Interviewer: The target is a homing endonuclease LAGLIDADG domain-containing protein from Thermoplasmata: MIDTNTAPVIATFIDKRGCFYYRTNERGHHFHTFKISTVDASIIRLLYRLTNMGHVKENTNSNGKITYTWLVHSRSELYHLLTNVIPYLKNRRKEAEEMLEFLKYKRRQHRFTPETARAAVSRRYQPSAK

The starting binder is a nanobody, numbered sequentially along its chain: QVQLQESGGGLVQAGGSLRLSCAASGRTSSTSFMAWFRQTPGKEREFVAAIFRYLGPALYADSVKGRLTISRGNAKNTVSLQMNVLKPDDTAVYYCAAGEGLRDKNYAYWGQGTQVTVSS

Structure prediction before any mutation:
């Protein structure tokens, strides 16, 4: 869905309106999300259509104002999104790169299951990127 | 390519507080994390806390959780370590480090260290 024709368009919206959030609960568990919020529903529907990722939410404040949010928090979806758009980002590139590293960190925390650890030892596992 | 300068060490009484600071200069864009480690004579260097450079969360060793707080400083490329309820066991040389990943890939850049001494 994301290709060289759509990635620059998505990156433009991320540069302008992207929000990168992290939360740590009381037990020390870390959570992440990425979102774009706006009153313009057409932008949110376009982002969802171009990516086929995440969900769309509406929020109505006490004054009746409606805000639409495209929200991506799945690790696999967000990893795919960021990997494809980072080359086209300007203002938000560092924040996106940082979230990508965080997603790798979270994956690596669970990588050394008994099965994975045995495989890594036998193959001399090393990540190709530092 | 990245230079790290610690400050804020010193002598403090048990139960007291101390704030360490670390400023990074040079090609800081190549590092994703800044961290604090500590070392007592005759022991291996011990991880204390790390934080992602921009928005990512703080991470802590279990031994310091709740008492020590790492945060980004107001100045660009600065981190601090707020140390509360200090114990004699916290006595060590504290090192600032910067690197590209948390897992067994090394922090490539290290400061010279700052001594923290907690008296009983």

Designer: All structures and binding outcomes here are computed predictions, not measurements.

Interviewer: The first trial concerns the binder's Phe52, in CDR2, which rests against the target's Glu98, Glu101 and Phe102. Suppose someone swapped in glycine. Would that be an upgrade for binding?

Designer: Yes, a predicted upgrade. Gly52 only grazes the target's Glu98 and Phe102, and the binder takes a different pose. Removing the ring may give the loop room to settle against that helix. This design becomes the template, the basis for further changes.

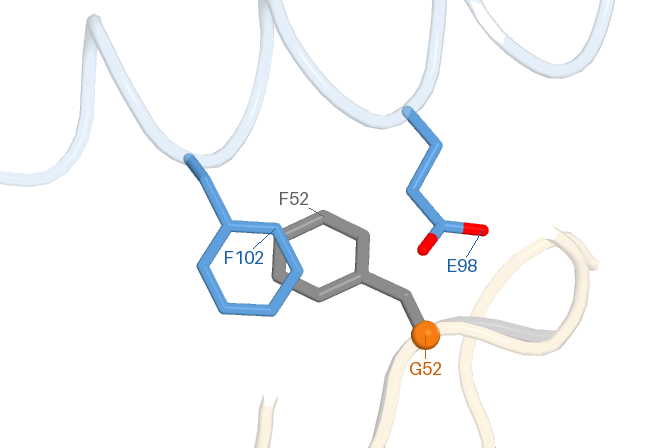
Glycine in place of Phe52 near target Glu98 and Phe102, with the old binder overlaid on the new pose (old side chain gray, new orange, target residues blue). These views use one predicted model apiece and draw its polar contacts as dashes; some don't hold up in repeat predictions, and the text doesn't count them.

Interviewer: In CDR3, Arg103 only brushes the target's Lys104, Tyr105 and His110. Estimate whether leucine in its place improves, impairs or maintains binding.

Designer: It likely improves it greatly. Leu103 lies against the target's Arg108, and the pose shifts, with the backbone hydrogen bond of binder Gly56 moving from target Glu98 to His32. Removing a positive charge near the target's lysine and arginine probably relieves repulsion. Leu103 joins the template.

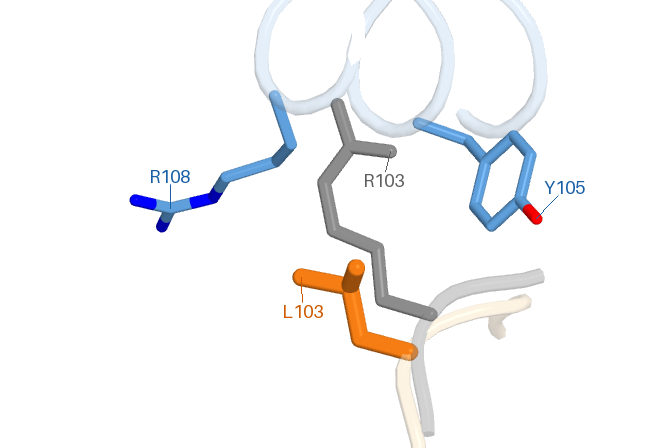
Leucine in place of Arg103, shown in the new pose with target Tyr105 and Arg108.

Interviewer: Next come serine in place of Pro57, asparagine in place of Leu102 and leucine in place of Asp104. In CDR2, Pro57 touches the target's Tyr22 and His30. In CDR3, Leu102 touches the target's Phe102 and Tyr105, while Asp104 has no lasting partner. Is the combination neutral for binding?

Designer: No, it's predicted to be beneficial. The pose shifts, and Ser57 nestles against the target's Tyr22, Glu98 and Phe102, hydrogen bonding to His32 and Glu98. Asn102 makes little contact, Leu104 meets target Tyr105, and binder Ala58 gains a backbone hydrogen bond to target Tyr22. The serine's bonds are a plausible reason, but this trial cannot separate the changes. All three enter the template.

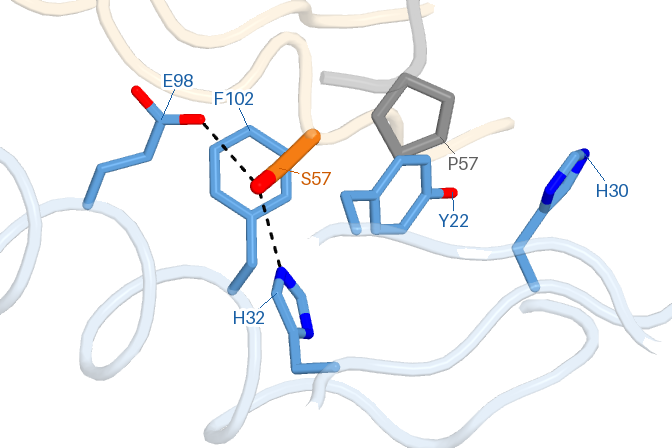
Serine in place of Pro57, with target Tyr22, His30, His32, Glu98 and Phe102.

Interviewer: The binder's Gly52 still only skims the target's Glu98 and Phe102. Suppose someone swapped in isoleucine. Would that be an upgrade?

Designer: No, a large predicted downgrade. No reliable pose emerges, so there are no new contacts to interpret. A branched side chain may not fit where the loop approaches the helix. The template keeps glycine.

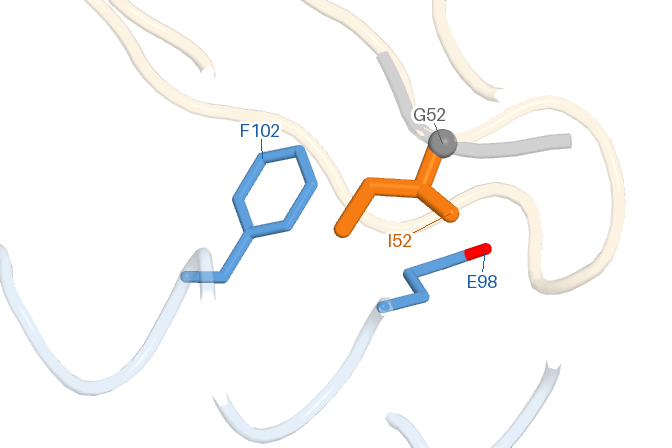
Isoleucine in place of Gly52, overlaid on the template's pose beside target Glu98 and Phe102.

Interviewer: The binder's Ser57 touches the target's Tyr22 and Phe102 and hydrogen bonds to His32 and Glu98. Estimate whether isoleucine in its place improves, impairs or maintains binding.

Designer: It likely impairs it severely. Ile57 still touches both aromatic rings, but its hydrogen bonds vanish, the pose shifts, and binder Ala58 loses its bond to target Tyr22. This suggests the site needs a small hydrogen-bonding side chain, so serine stays.

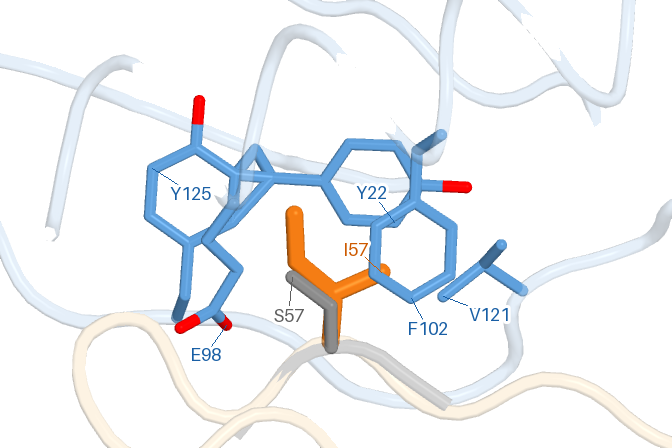
Isoleucine in place of Ser57, shown in the new pose with target Tyr22, Glu98, Phe102, Val121 and Tyr125.

Interviewer: Now take phenylalanine in place of Gly52, isoleucine in place of Ser57 and aspartate in place of Leu104. On the target, the glycine grazes Glu98 and Phe102, the serine bonds to His32 and Glu98, and the leucine touches Tyr105. Is that set neutral?

Designer: No, it's predicted to be very detrimental. In a different pose, Phe52 meets target Glu98 and Glu101, Ile57 meets target Tyr22 and Phe102, and Asp104 forms a salt bridge with target Arg108. That bridge apparently cannot compensate for the rest, which includes an isoleucine that is costly even alone. The template stands.

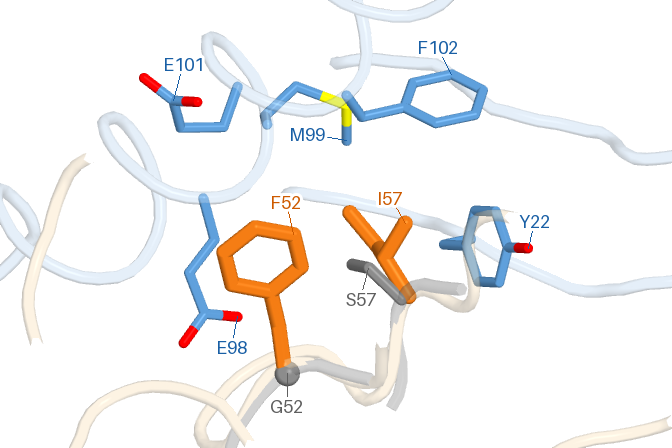
Isoleucine in place of Ser57 and phenylalanine in place of Gly52, shown in the new pose with target Tyr22, Glu98, Met99, Glu101 and Phe102.

Interviewer: Ala58 in CDR2 makes a backbone hydrogen bond to Tyr22, on a target strand. Would swapping in tryptophan be an upgrade?

Designer: No, the prediction is a steep downgrade. Trp58 reaches the target's His30 but loses the Tyr22 bond. Binder Gly56 picks up a bond to that tyrosine, while Ser57 loses one to target Glu98. The bulky ring seems to disturb its neighbours, and alanine stays.

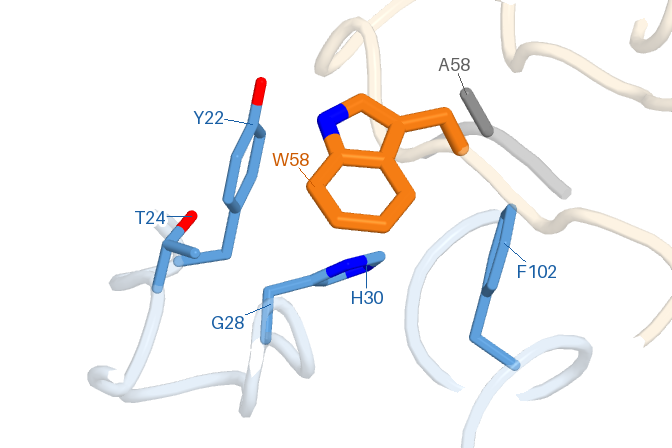
Tryptophan in place of Ala58, with target Tyr22, Thr24, Gly28, His30 and Phe102.

Interviewer: Phe33 in CDR1 leans on the target's Glu98, Glu101 and Phe102. Estimate how methionine in its place affects binding.

Designer: It likely maintains it. Met33 keeps the contacts with target Glu101 and Phe102, though not Glu98, and the salt bridge from binder Glu100 to target Lys94 disappears. A flexible hydrophobic chain can apparently do much of the ring's job. With no clear gain, the template keeps Phe33.

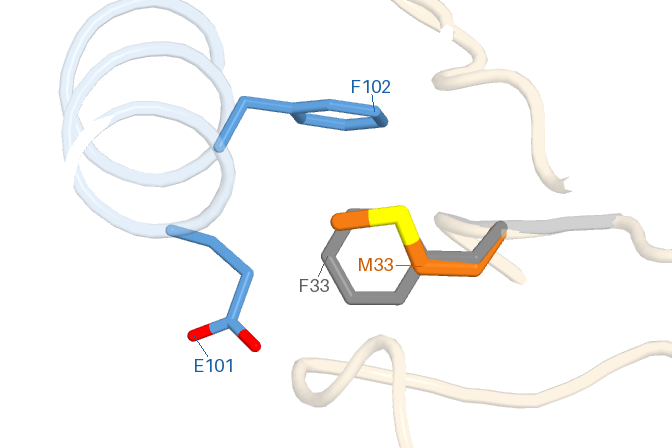
Methionine in place of Phe33, shown in the new pose with target Glu101 and Phe102.

Interviewer: Consider lysine in place of Gly52, serine in place of Arg53 and aspartate in place of Tyr54. The glycine has little contact, the other two make backbone hydrogen bonds to target Glu98, and the tyrosine also touches target Lys94 and Glu95. Is this neutral for binding?

Designer: No, it's expected to be highly detrimental, and the binder cannot be placed with confidence. Crowding at position 52 could be responsible, as could an aspartate near the target's glutamates. None of these changes is kept.

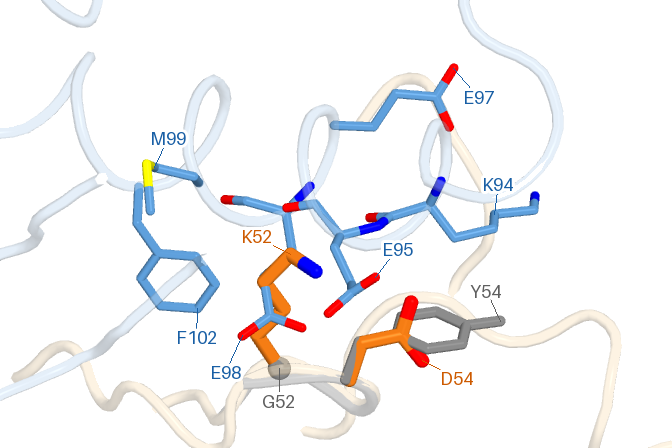
Aspartate in place of Tyr54 and lysine in place of Gly52, overlaid on the template's pose with target Lys94, Glu95, Glu97, Glu98, Met99 and Phe102.

Interviewer: Suppose someone put alanine in place of Ser32, methionine in place of Gly52 and isoleucine in place of Arg53. On the target, the CDR1 serine brushes Lys94, the glycine skims Glu98 and Phe102, and the arginine's backbone bonds to Glu98. Would that be an upgrade?

Designer: No, a large computed downgrade, again without a trustworthy pose. That fits a shortage of room at position 52, although the other two changes may contribute. The template is unchanged.

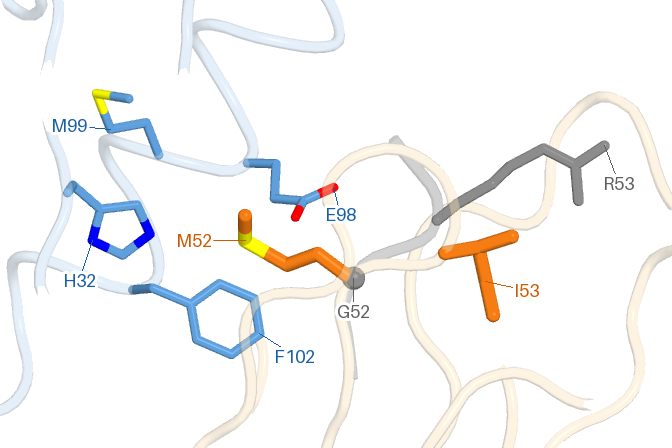
Methionine in place of Gly52 and isoleucine in place of Arg53, overlaid on the template's pose with target His32, Glu98, Met99 and Phe102.

Interviewer: Take leucine alone in place of Gly52, which lightly touches target Glu98 and Phe102. Estimate whether it improves, impairs or maintains binding.

Designer: It likely impairs it sharply. Leu52 contacts the target's Glu98, but the pose shifts. Binder Phe33 comes away from target Glu101 and Phe102, and Ser57 no longer sits snugly against that same Glu98. A side chain here seems to displace more useful contacts, so glycine stays.

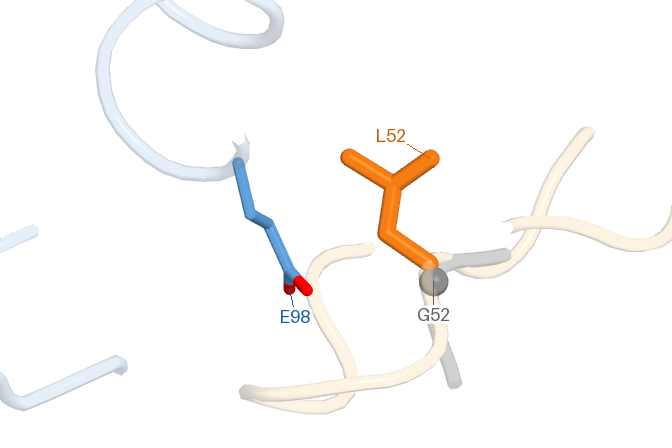
Leucine in place of Gly52, shown in the new pose with target Glu98.

Interviewer: Leu59 in CDR2 rests on the target's Phe102 and Tyr105. Is asparagine in its place a neutral change?

Designer: No, it's modelled as detrimental. Asn59 still touches target Phe102 and adds a hydrogen bond to the backbone of Tyr105. That bond probably doesn't repay the loss of hydrophobic packing between aromatic rings. The template keeps leucine.

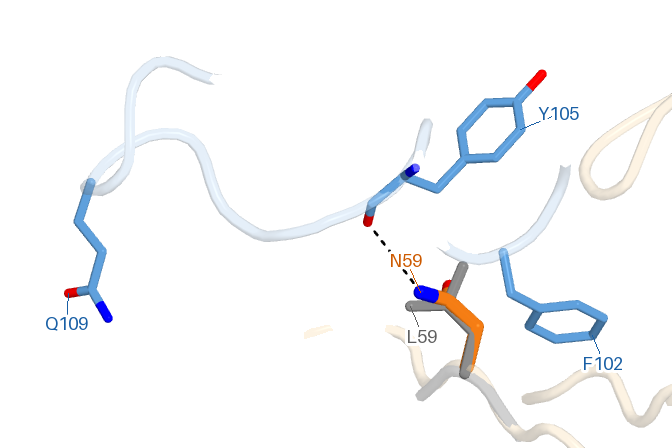
Asparagine in place of Leu59, with target Phe102, Tyr105 and Gln109.

Interviewer: Ala50 in CDR2 scarcely reaches the target's Phe102. Suppose someone swapped in glutamine. Would that be an upgrade?

Designer: No, a predicted downgrade. Gln50 finds no consistent partner, and the pose shifts. Binder Phe33 loses target Glu101 and Phe102, and binder Glu100 loses its salt bridge. The longer polar chain may unsettle nearby packing, so alanine remains.

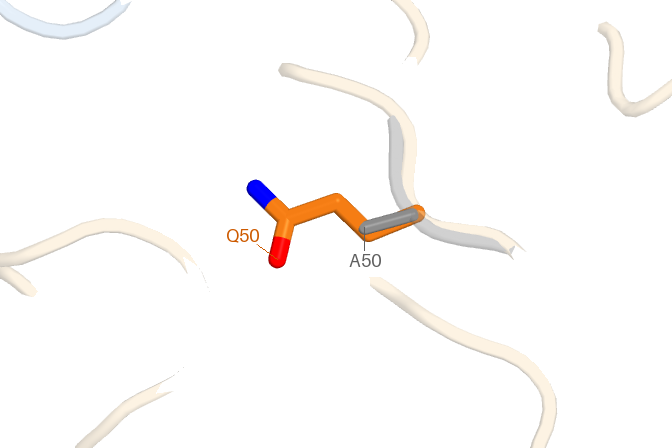
Glutamine in place of Ala50, shown in the new pose with no target residue near enough to draw.

Interviewer: Asn102 in CDR3 just brushes the target's Glu101 and Tyr105. Estimate what histidine in its place does to binding.

Designer: It likely maintains it. His102 touches the same pair just as faintly, which suggests neither polar side chain contributes much. The template keeps asparagine.

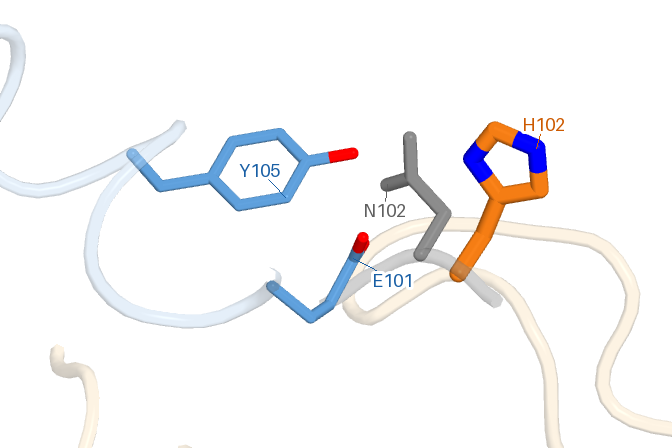
Histidine in place of Asn102, with target Glu101 and Tyr105.

Interviewer: Leu104 in CDR3 lies against the target's Tyr105. Is glutamine in its place neutral as far as binding goes?

Designer: Yes, it's predicted to be about neutral. Gln104 keeps that contact, although the salt bridge between binder Glu100 and target Lys94 is lost. Glutamine's methylene groups may give the ring enough to rest on. Leucine stays in the template.

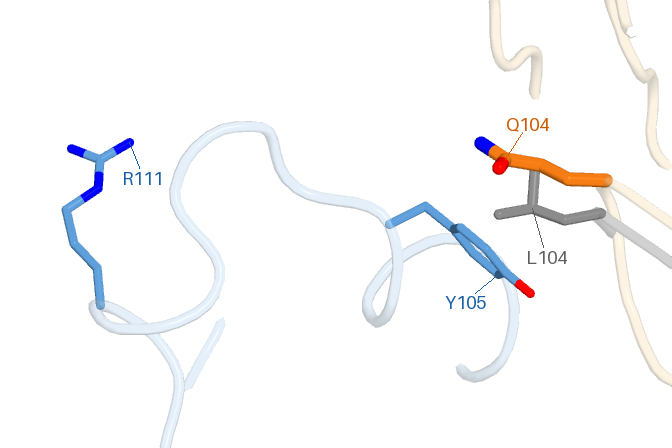
Glutamine in place of Leu104, with target Tyr105 and Arg111.

Interviewer: Suppose someone put tyrosine in place of Ala58, whose backbone bonds to the target's Tyr22. Would that be an upgrade?

Designer: No, a computed downgrade. Tyr58 keeps that bond, touches the target's Tyr22 and His30, and hydrogen bonds to His30. Those added contacts don't explain the result, though the pose shifts, perhaps to accommodate the ring. Alanine is retained.

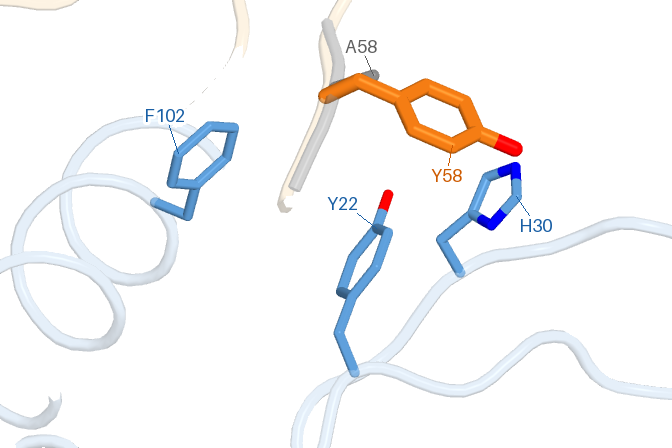
Tyrosine in place of Ala58, shown in the new pose with target Tyr22, His30 and Phe102.

Interviewer: Gly101 in CDR3 makes only glancing contact with the target's Glu101. Estimate whether lysine in its place improves, impairs or maintains binding.

Designer: It likely maintains it. Lys101 hardly reaches the glutamate and forms no salt bridge despite the opposite charge, so it may point into solvent. The template keeps glycine.

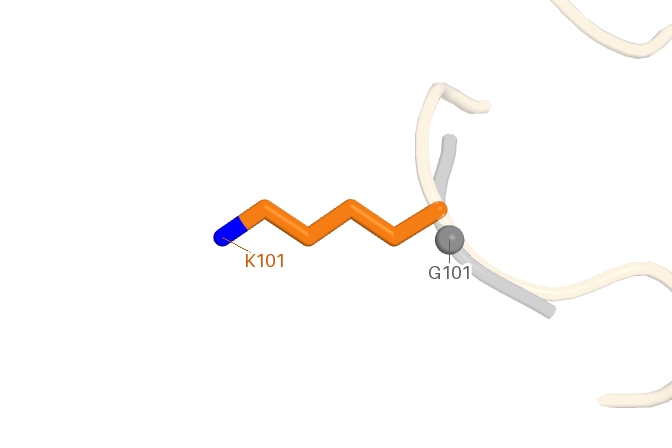
Lysine in place of Gly101, with no target residue near enough to draw.

Interviewer: Which design comes out best overall?

Designer: The template from the third trial, with Gly52, Ser57, Asn102, Leu103 and Leu104. It is predicted to bind far better than the starting nanobody, with a confidently modelled interface. Its sequence is: QVQLQESGGGLVQAGGSLRLSCAASGRTSSTSFMAWFRQTPGKEREFVAAIGRYLGSALYADSVKGRLTISRGNAKNTVSLQMNVLKPDDTAVYYCAAGEGNLLKNYAYWGQGTQVTVSS

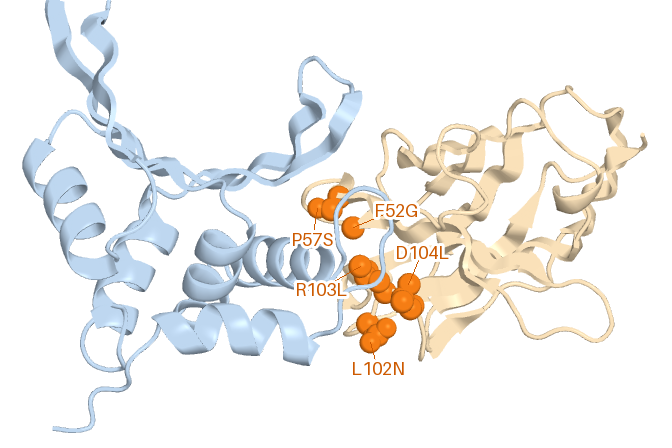
The whole final complex, with the target pale blue, the binder pale orange and the side chains that differ from the start as orange spheres.

Interviewer: What does this target want from a binder?

Designer: The predictions favor a CDR2 loop wrapped around the target's Glu98, with backbone hydrogen bonds from binder residues 53 through 57. That arrangement does best with glycine at 52 and a small hydrogen-bonding serine at 57.

Around it, they favor hydrophobic packing. Binder Tyr54 lies on target Lys94 and Glu95, and binder Leu55 reaches target Phe20 and Met99. The binder's Phe33, Leu59 and Leu103 together cover the target's Glu101, Phe102 and Tyr105. Methionine is tolerated at binder position 33, as are lysine at 101, histidine at 102 and glutamine at 104.

On the binder, the predictions argue against bulk at 52, glutamine at 50, isoleucine at 57, large aromatics at 58, a polar amide at 59 and arginine at 103. They favor preserving the loop's close fit over adding contacts that disturb it.